Side-chain preferences of a minibinder against a DUF924 domain-containing protein

The target, a DUF924 domain-containing protein or one domain of it, has the sequence: MNRLATEHTSAQPITPDMIIHFWFEEIEPKQWWIKDAEFDELIKQRYASLLAQAIQGELYHWRATPQGRLAEIIVLDQFSRNIYRDSAKAFAADAIALVLAQEAVAINSDSELKAKQVPFLFMPYMHSESPLVHEVAVRLFSRDAAKGNLDFELRHKAIIDQFGRYPHRNSILDRESTVEEIAFLQQPGSSF

The starting design, a helical minibinder of 86 residues, has the sequence: GELTPAEQLQFAFDLRLERDESEFYEQYLFEELEAGELTEDEVVAKLEALFAIVAKQAKNPQLLAAYQALYAEILADFRARIAALR

Backbone model:
């Protein structure tokens, strides 16, 4: 049973610029990609309430600027994965993050971001389990600012084209793996 | 250490995930090196720091050993790629 809301902090509202500074200047880039339990706890302590707001659509005013759009996407797409590691909730906001990324792309918001920021605007496309979305993702990650990650997108797309989903999410999502998916999941482990 | 079939599947998943995640960071580090933002010694230090974090996350000794082997290969490959540029 979840507690009823008992305490709120409103003394220092979190702004988009604070998220952009945190993600691109305060932390080390390795934290973008690796599992780190201490980092996950830091994100949870600082930003769990912000993620709850983002999931409810309460950060809509952030969409007034390209940086604000990116910040909202990072909260939904990235912080979910840190805060809800090993839980289905890690993926629960993916559709919201994807729609926001699609809207940002539609107005060329990526052209007003720094090169290091662009891959994170597109990341919700890579996280999608839709073959159609990955057709667009390949074009997005082919852009100059994001093409360092194109090979990763192509590999992710190949998985979706083959299975229609990410087999590595099956256990977390309580999805029974097929024999083919089990074989796929074992290949890297057998080659260590 | 003997792993049950369920533990073997989880082991393969954890190692694949770690491999995939490390490749993003490797690509980032290589781009920073080519751009002149990091030196070779700084890249090596960052890879060693990454492994120290990853090693703490290993759920069992077999996974820890697999992570050690993975990161030894990553470092060796990176040094070979740097040497090829000279």
């Amino acid at each position: 049973m979840n507690r009823l809301a008992t305490e709120h902090t409103s003394a220092q509202p979190i702004t988009p610029d604070m998220i952009i500074h945190f993600w691109f200047e305060e932390i080390e880039p390795k934290q973008w990609w690796i599992k780190d339990a201490e980092f996950d706890e830091l994100i949870k302590q600082r930003y769990a309430s912000l993620l709850a707001q983002a999931i409810q659509g309460e950060l809509y005013h952030w969409r007034a600027t390209p940086q604000g759009r990116l910040a909202e996407i990072i909260v939904l797409d990235q912080f979910s994965r840190n805060i809800y590691r090993d839980s289905a909730k890690a993926f629960a906001a993916d559709a919201i993050a994807l729609v926001l990324a699609q809207e940002a792309v539609a107005i060329n918001s990526d052209s007003e971001l720094k090169a290091k920021q662009v891959p994170f605007l597109f990341m919700p496309y890579m996280h999608s389990e839709s073959p159609l979305v990955h057709e667009v993702a390949v074009r997005l990650f082919s852009r100059d600012a994001a093409k360092g990650n194109l090979d990763f997108e192509l590999r992710h797309k190949a998985i979706i084209d083959q299975f229609g989903r990410y087999p590595h999410r099956n256990s977390i999502l309580d999805r029974e793996s097929t024999v083919e998916e089990i074989a796929f999941l074992q290949q890297p482990g057998s080659s260590f | 250490g003997e792993l049950t079939p369920a533990e073997q599947l989880q082991f393969a998943f954890d190692l694949r995930l770690e491999r995939d995640e490390s490749e993003f960071y490797e690509q980032y580090l290589f781009e920073e090196l080519e751009a002149g933002e990091l030196t070779e010694d700084e890249v090596v230090a960052k890879l060693e720091a990454l492994f120290a974090i990853v090693a703490k996350q290993a759920k069992n000794p077999q996974l820890l050993a697999a992570y050690q082997a993975l990161y030894a290969e990553i470092l060796a490959d990176f040094r070979a790629r740097i040497a090829a540029l000279r």

On one side of the site, the target's Trp32, Trp33 and Ile34 form a hydrophobic patch flanked by Lys30 and Lys35. The site continues across target Phe152 and Arg155 to His168 and the C-terminal stretch around Leu185. The binder's first helix spans these regions, while its second lies against target Ile34. All structures and outcomes described here are computed, and none is measured. Each round mutates the working design, meaning the best binder so far.

1. E21V replaces a first-helix glutamate that rests against target Trp33. Following this mutation, the complex shows severely impaired predicted binding. The variant cannot be placed reliably on the target. A short, β-branched side chain may lack the necessary reach and suit the helix poorly.

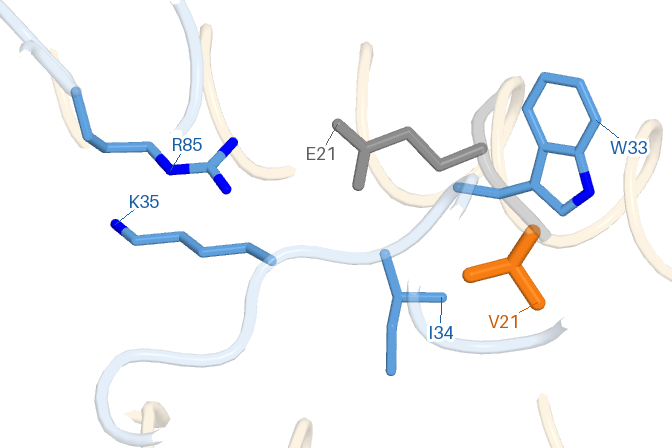
E21V laid onto the earlier pose, with the old side chain gray, the new one orange, and target Trp33, Ile34, Lys35 and Arg85 blue. The close-ups each come from a single predicted structure, whose polar contacts are dashed; the discussion ignores those that don't recur across predictions.

2. L15R puts a charge on the first helix, where Leu15 has no stable contact with the target. Its effect on binding is evaluated, and the prediction is unfavorable. No dependable binding mode emerges, and the contacts do not explain the loss.

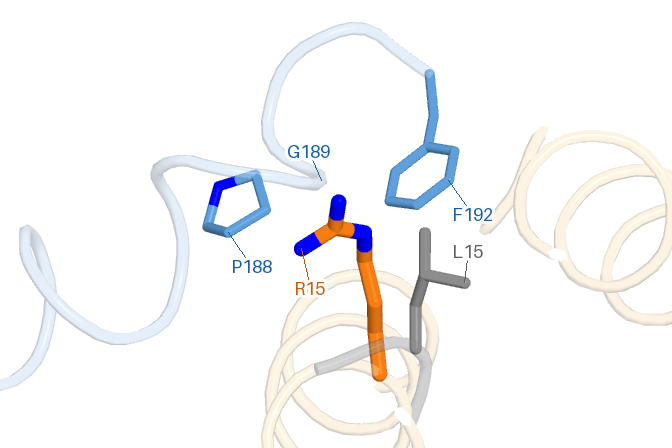
L15R, with target Pro188, Gly189 and Phe192.

3. E23I removes a first-helix glutamate that lies against target Phe152 and forms a salt bridge with target Arg155. Predicted affinity worsens greatly, and the binder's position becomes uncertain. Isoleucine cannot pair with arginine, which probably accounts for much of the cost.

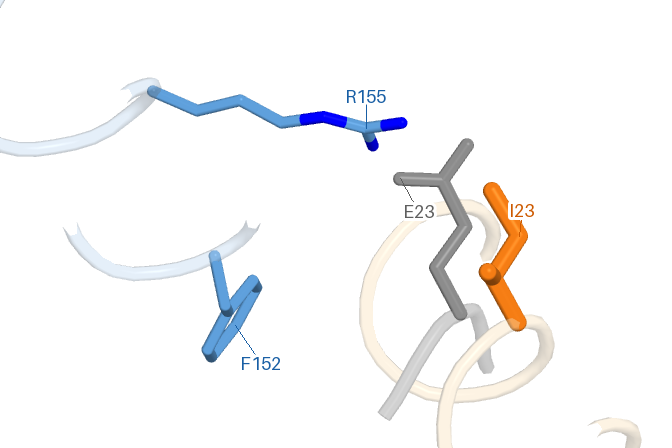
E23I, with target Phe152 and Arg155.

4. E21I substitutes isoleucine for the glutamate beside target Trp33. Following the change, modelled binding is strongly impaired, and no trustworthy pose remains. Isoleucine is larger than valine but also β-branched, suggesting that added hydrophobic surface does not compensate for that shape or the lost polarity.

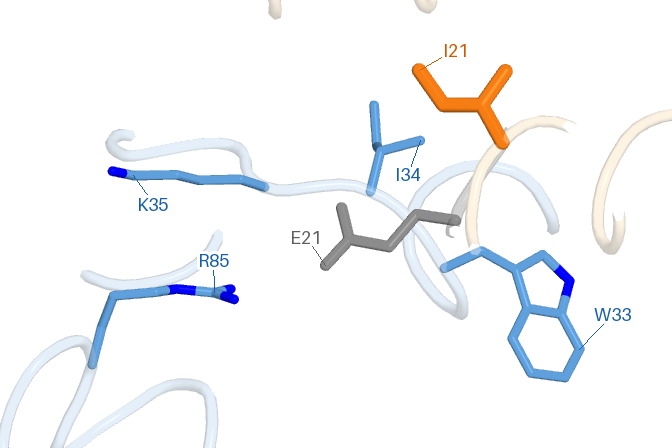
E21I laid onto the earlier pose, with target Trp33, Ile34, Lys35 and Arg85.

5. Y25F takes the hydroxyl from a first-helix tyrosine that contacts target Pro29, Lys30 and Trp33. The computed effect on binding is highly unfavorable. The variant has no well-defined placement, although the ring is retained. The hydroxyl may suit the polar edge of this patch, but no specific hydrogen bond explains its importance.

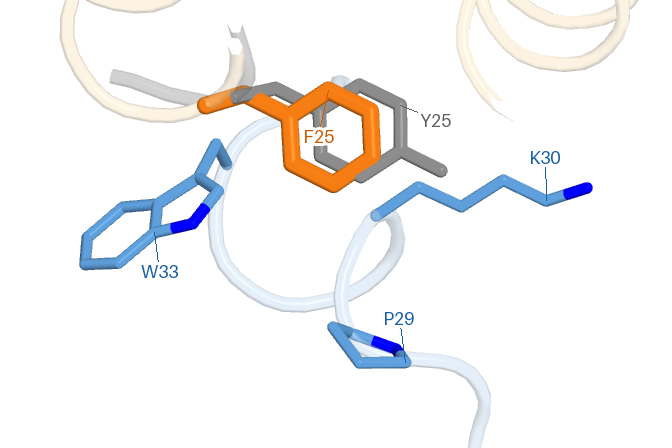
Y25F, with target Pro29, Lys30 and Trp33.

6. F24S, E31Q and I53Q are made together. On the first helix, Phe24 nestles among target Trp33, Met126, Asn149, Phe152 and His156, and Glu31 grazes target Gly148; on the second, Ile53 meets target Lys30, Ile34 and Asp36. Expected affinity falls steeply, and the interface cannot be modelled with confidence. Lost hydrophobic packing is a plausible cause, though no single mutation can be blamed.

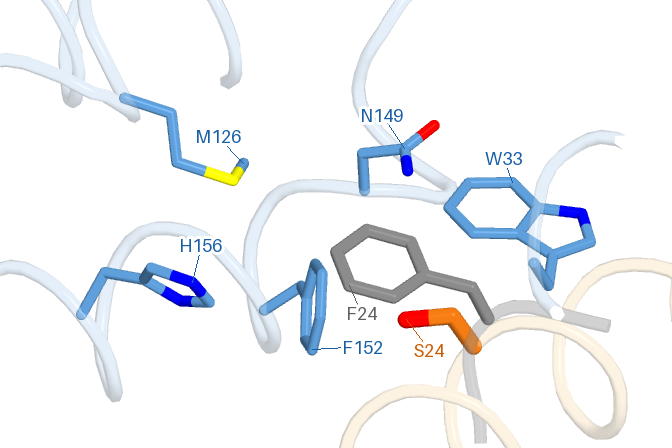
F24S, with target Trp33, Met126, Asn149, Phe152 and His156.

7. Y25S exchanges the tyrosine against target Pro29, Lys30 and Trp33 for a small polar residue. The resulting complex shows greatly impaired predicted binding and no settled geometry. Taken with Y25F, this suggests that the position needs both the ring and the hydroxyl at its tip.

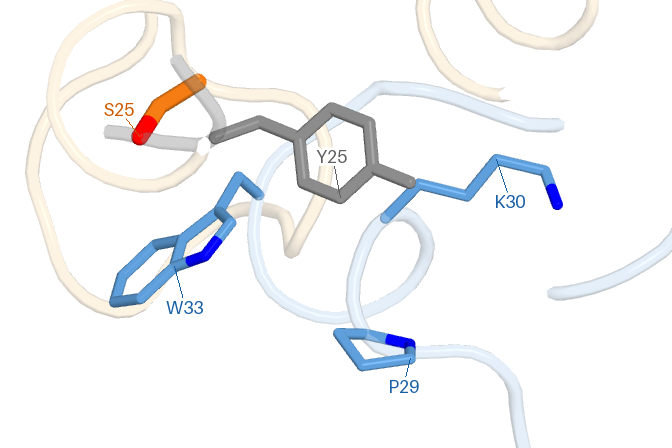
Y25S laid onto the earlier pose, with target Pro29, Lys30 and Trp33.

8. E23V places valine where glutamate engages target Phe152 and Arg155. Binding is evaluated, and the prediction is strongly unfavorable. As with isoleucine, the pose is unresolved. Both residues remove the salt bridge and introduce β-branching, so either effect may contribute.

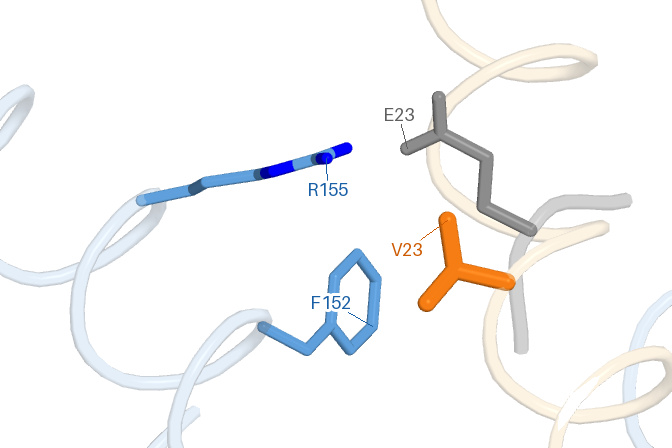
E23V, with target Phe152 and Arg155.

9. E21Y introduces an aromatic ring in place of the glutamate touching target Trp33. Predicted affinity worsens, though less than with valine or isoleucine. No reliable contacts can be assigned, but greater reach and the absence of β-branching may soften the penalty.

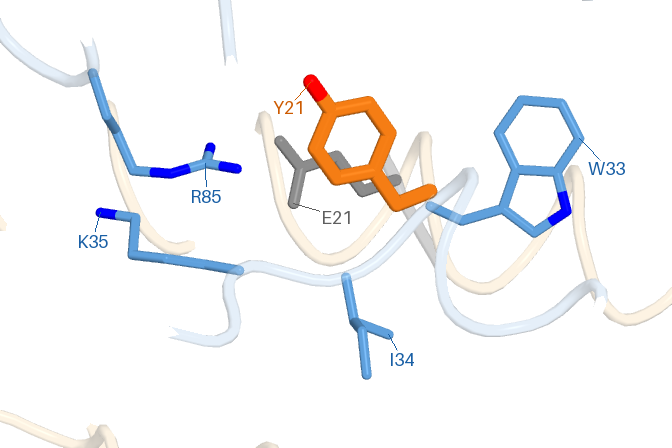
E21Y, with target Trp33, Ile34, Lys35 and Arg85.

10. E21R, F24Q and I82A are combined. Glu21 touches target Trp33, Phe24 sits in the pocket that includes target Trp33 and Phe152, and third-helix Ile82 makes no lasting target contact. Following these mutations, the complex shows improved predicted binding, and the variant replaces the start as the working design. Arg21 lies against target Trp33 and Ile34 and hydrogen-bonds to the Trp33 backbone, despite the like charge of target Arg85 nearby. Gln24 retains only target Trp33 and Phe152, and Ala82 stays out of the interface. The new hydrogen bond may help, but the mutations' effects cannot be separated.

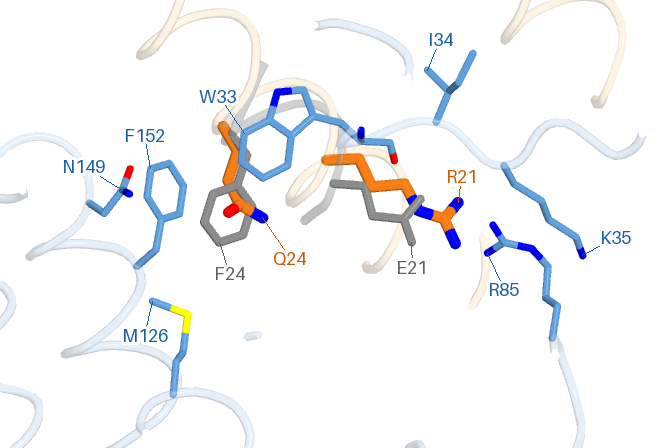
F24Q and E21R, with target residues including Trp33, Ile34, Arg85 and Phe152.

11. R16A, R21M and E23V all alter the first helix. Arg16 and Arg21 hydrogen-bond to the target backbone at Phe184 and Trp33, respectively, and Glu23 pairs with target Arg155. The computed effect on binding is very unfavorable, and no convincing pose is found. E23V was damaging alone and could explain the result, leaving the other contributions unknown.

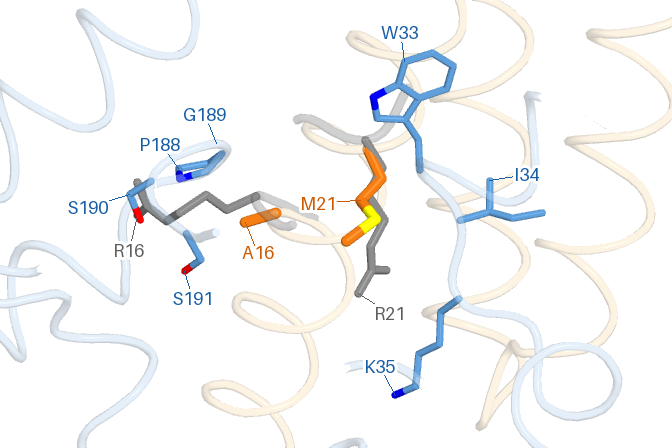
R16A and R21M, with target residues including Trp33, Ile34, Ser190 and Ser191.

12. Q27N shortens a first-helix glutamine that lies over target Gly148 and Phe152. Modelled affinity declines. Asn27 only brushes those residues, so the missing methylene probably provides the reach needed for close packing.

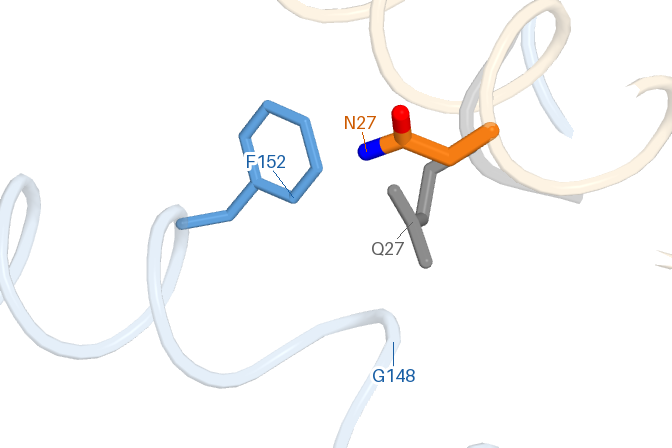
Q27N, with target Gly148 and Phe152.

13. K46H changes a second-helix lysine that now makes only marginal contact with target Glu28. Following the mutation, predicted binding is essentially unchanged, and the working design is kept. His46 has no persistent target partner, and binder Arg21 loses its hydrogen bond to target Trp33. Neither interaction appears decisive here.

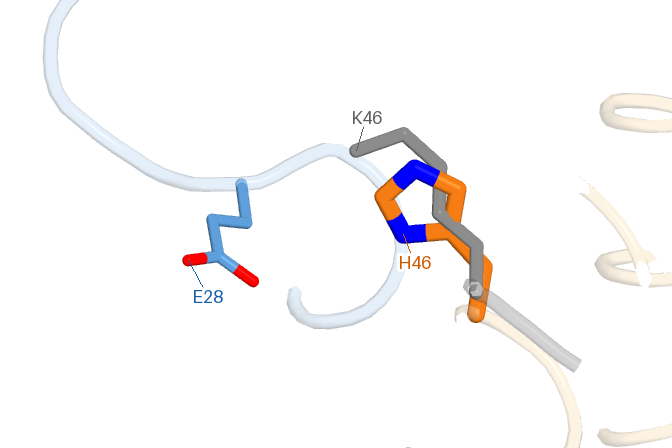
K46H, with target Glu28.

14. L17E puts an acid on the first helix, where Leu17 does not consistently touch the target. The predicted effect on binding is favorable, and the mutation is carried forward. Glu17 lightly touches target His168. A weak polar attraction or better solvation may contribute, although so slight a contact is an incomplete explanation.

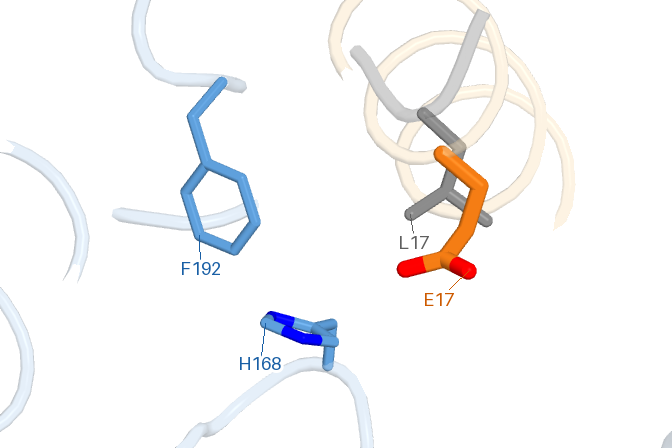
L17E, with target His168 and Phe192.

15. Q57L replaces a second-helix glutamine that leans on target Lys35 and hydrogen-bonds to its backbone. Expected affinity worsens. Leu57 preserves the packing but cannot form the bond, which suggests that the amide is the useful feature.

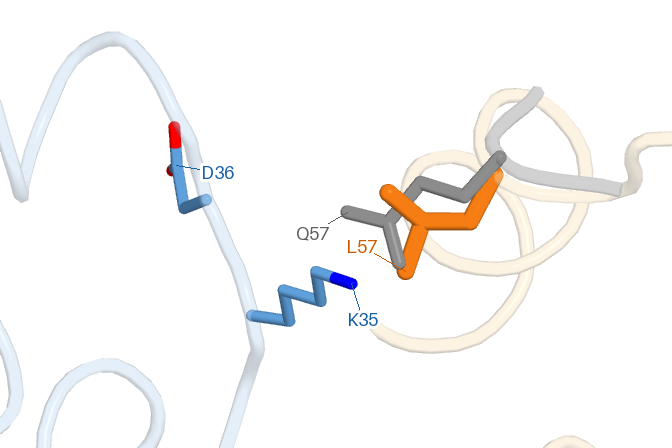
Q57L, with target Lys35 and Asp36.

16. R16V removes a first-helix arginine that now contacts target Phe184, Leu185, Ser190 and Ser191, hydrogen-bonding to all but Ser191. Following this mutation, the complex shows improved modelled binding, and Val16 enters the working design. It rests against target Phe192. Binder Leu9, Ala12 and Phe13 gain contacts with target Ile182, Leu185 and Ser171, respectively, while Arg21 loses target Ile34. A compact side chain may let this end of the helix settle closer, outweighing the lost hydrogen bonds.

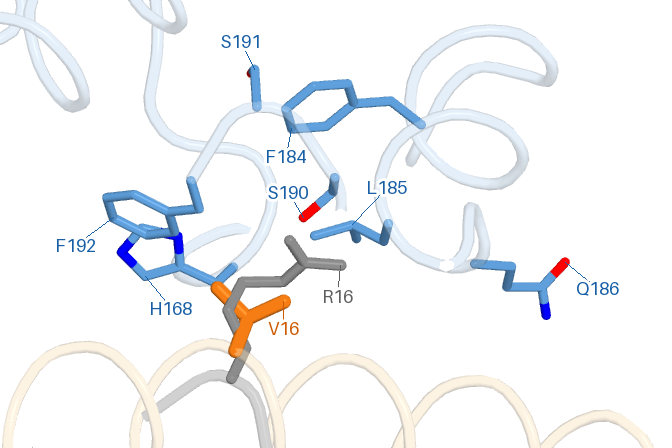
R16V, with target residues including Phe184, Leu185, Ser190, Ser191 and Phe192.

17. F13V shrinks a first-helix residue that touches target His168, Ser171 and Leu185. Binding is evaluated, the prediction is favorable, and the mutation is retained. Val13 keeps target His168 and Leu185. Binder Arg19 gains a hydrogen bond to the backbone of target Ser190 and a contact with Ser191, and binder Arg21 is no longer close to the like charge of target Lys35. Reduced bulk plausibly allows a better seating of the helix.

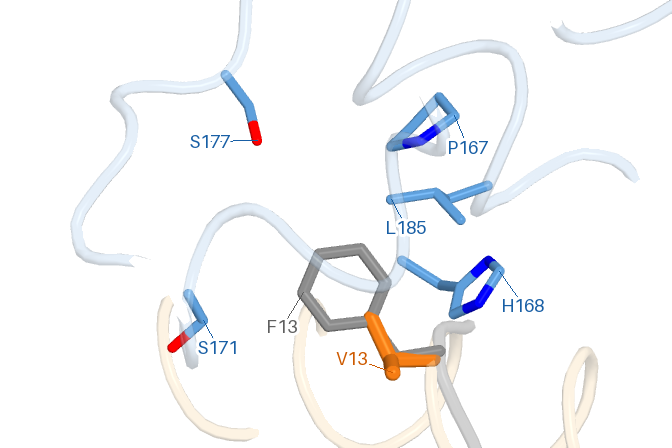
F13V, with target residues including His168, Ser171 and Leu185.

18. L50Y enlarges a second-helix residue lying against target Ile34. Predicted affinity improves, and the variant becomes the working design. Tyr50 has the same partner. Its broader ring may cover the isoleucine more fully, though the contacts alone do not explain the gain.

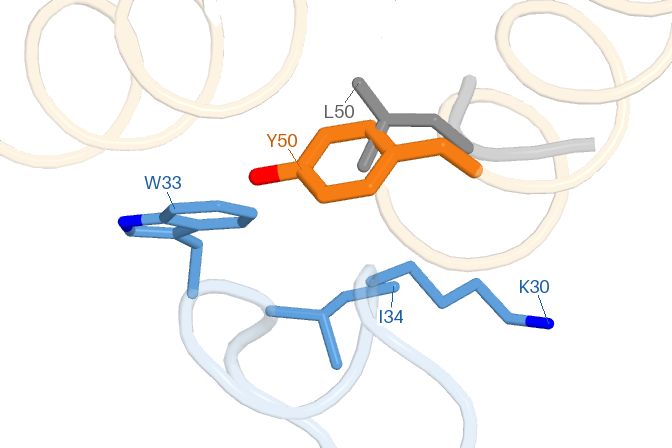
L50Y, with target Lys30, Trp33 and Ile34.

The best design overall carries F13V, R16V, L17E, E21R, F24Q, L50Y and I82A. It is predicted to bind far better than the start, with a confidently modelled interface. Its sequence is: GELTPAEQLQFAVDLVEERDRSEQYEQYLFEELEAGELTEDEVVAKLEAYFAIVAKQAKNPQLLAAYQALYAEILADFRARAAALR

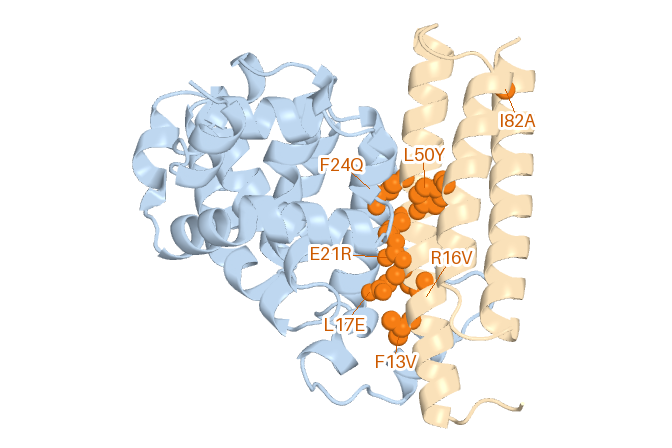
The final complex, with the target pale blue, the binder pale orange, and side chains that differ from the start as orange spheres.

Against this target, the predictions favor a binder whose first helix carries most of the interface. Around target Trp33, they favor tyrosine at binder position 25, supported by Tyr28, together with Arg21 and Gln24, whose benefit is seen only jointly with I82A. Facing target Phe152 and Arg155, they favor an acid at position 23 and the reach of glutamine at 27. Toward target His168 and the C-terminal stretch, the preference is for compact valines at 13 and 16 and glutamate at 17, with binder Arg19 reaching the target backbone. On the second helix, Tyr50 and Ile53 cover target Ile34, and glutamine is preferred to leucine at 57.

The changes predicted to cost most on their own are β-branched hydrophobic residues at binder positions 21 or 23 and loss of either the ring or the hydroxyl at 25. Tyrosine at 21, arginine at 15 and a shorter amide at 27 are also disfavored.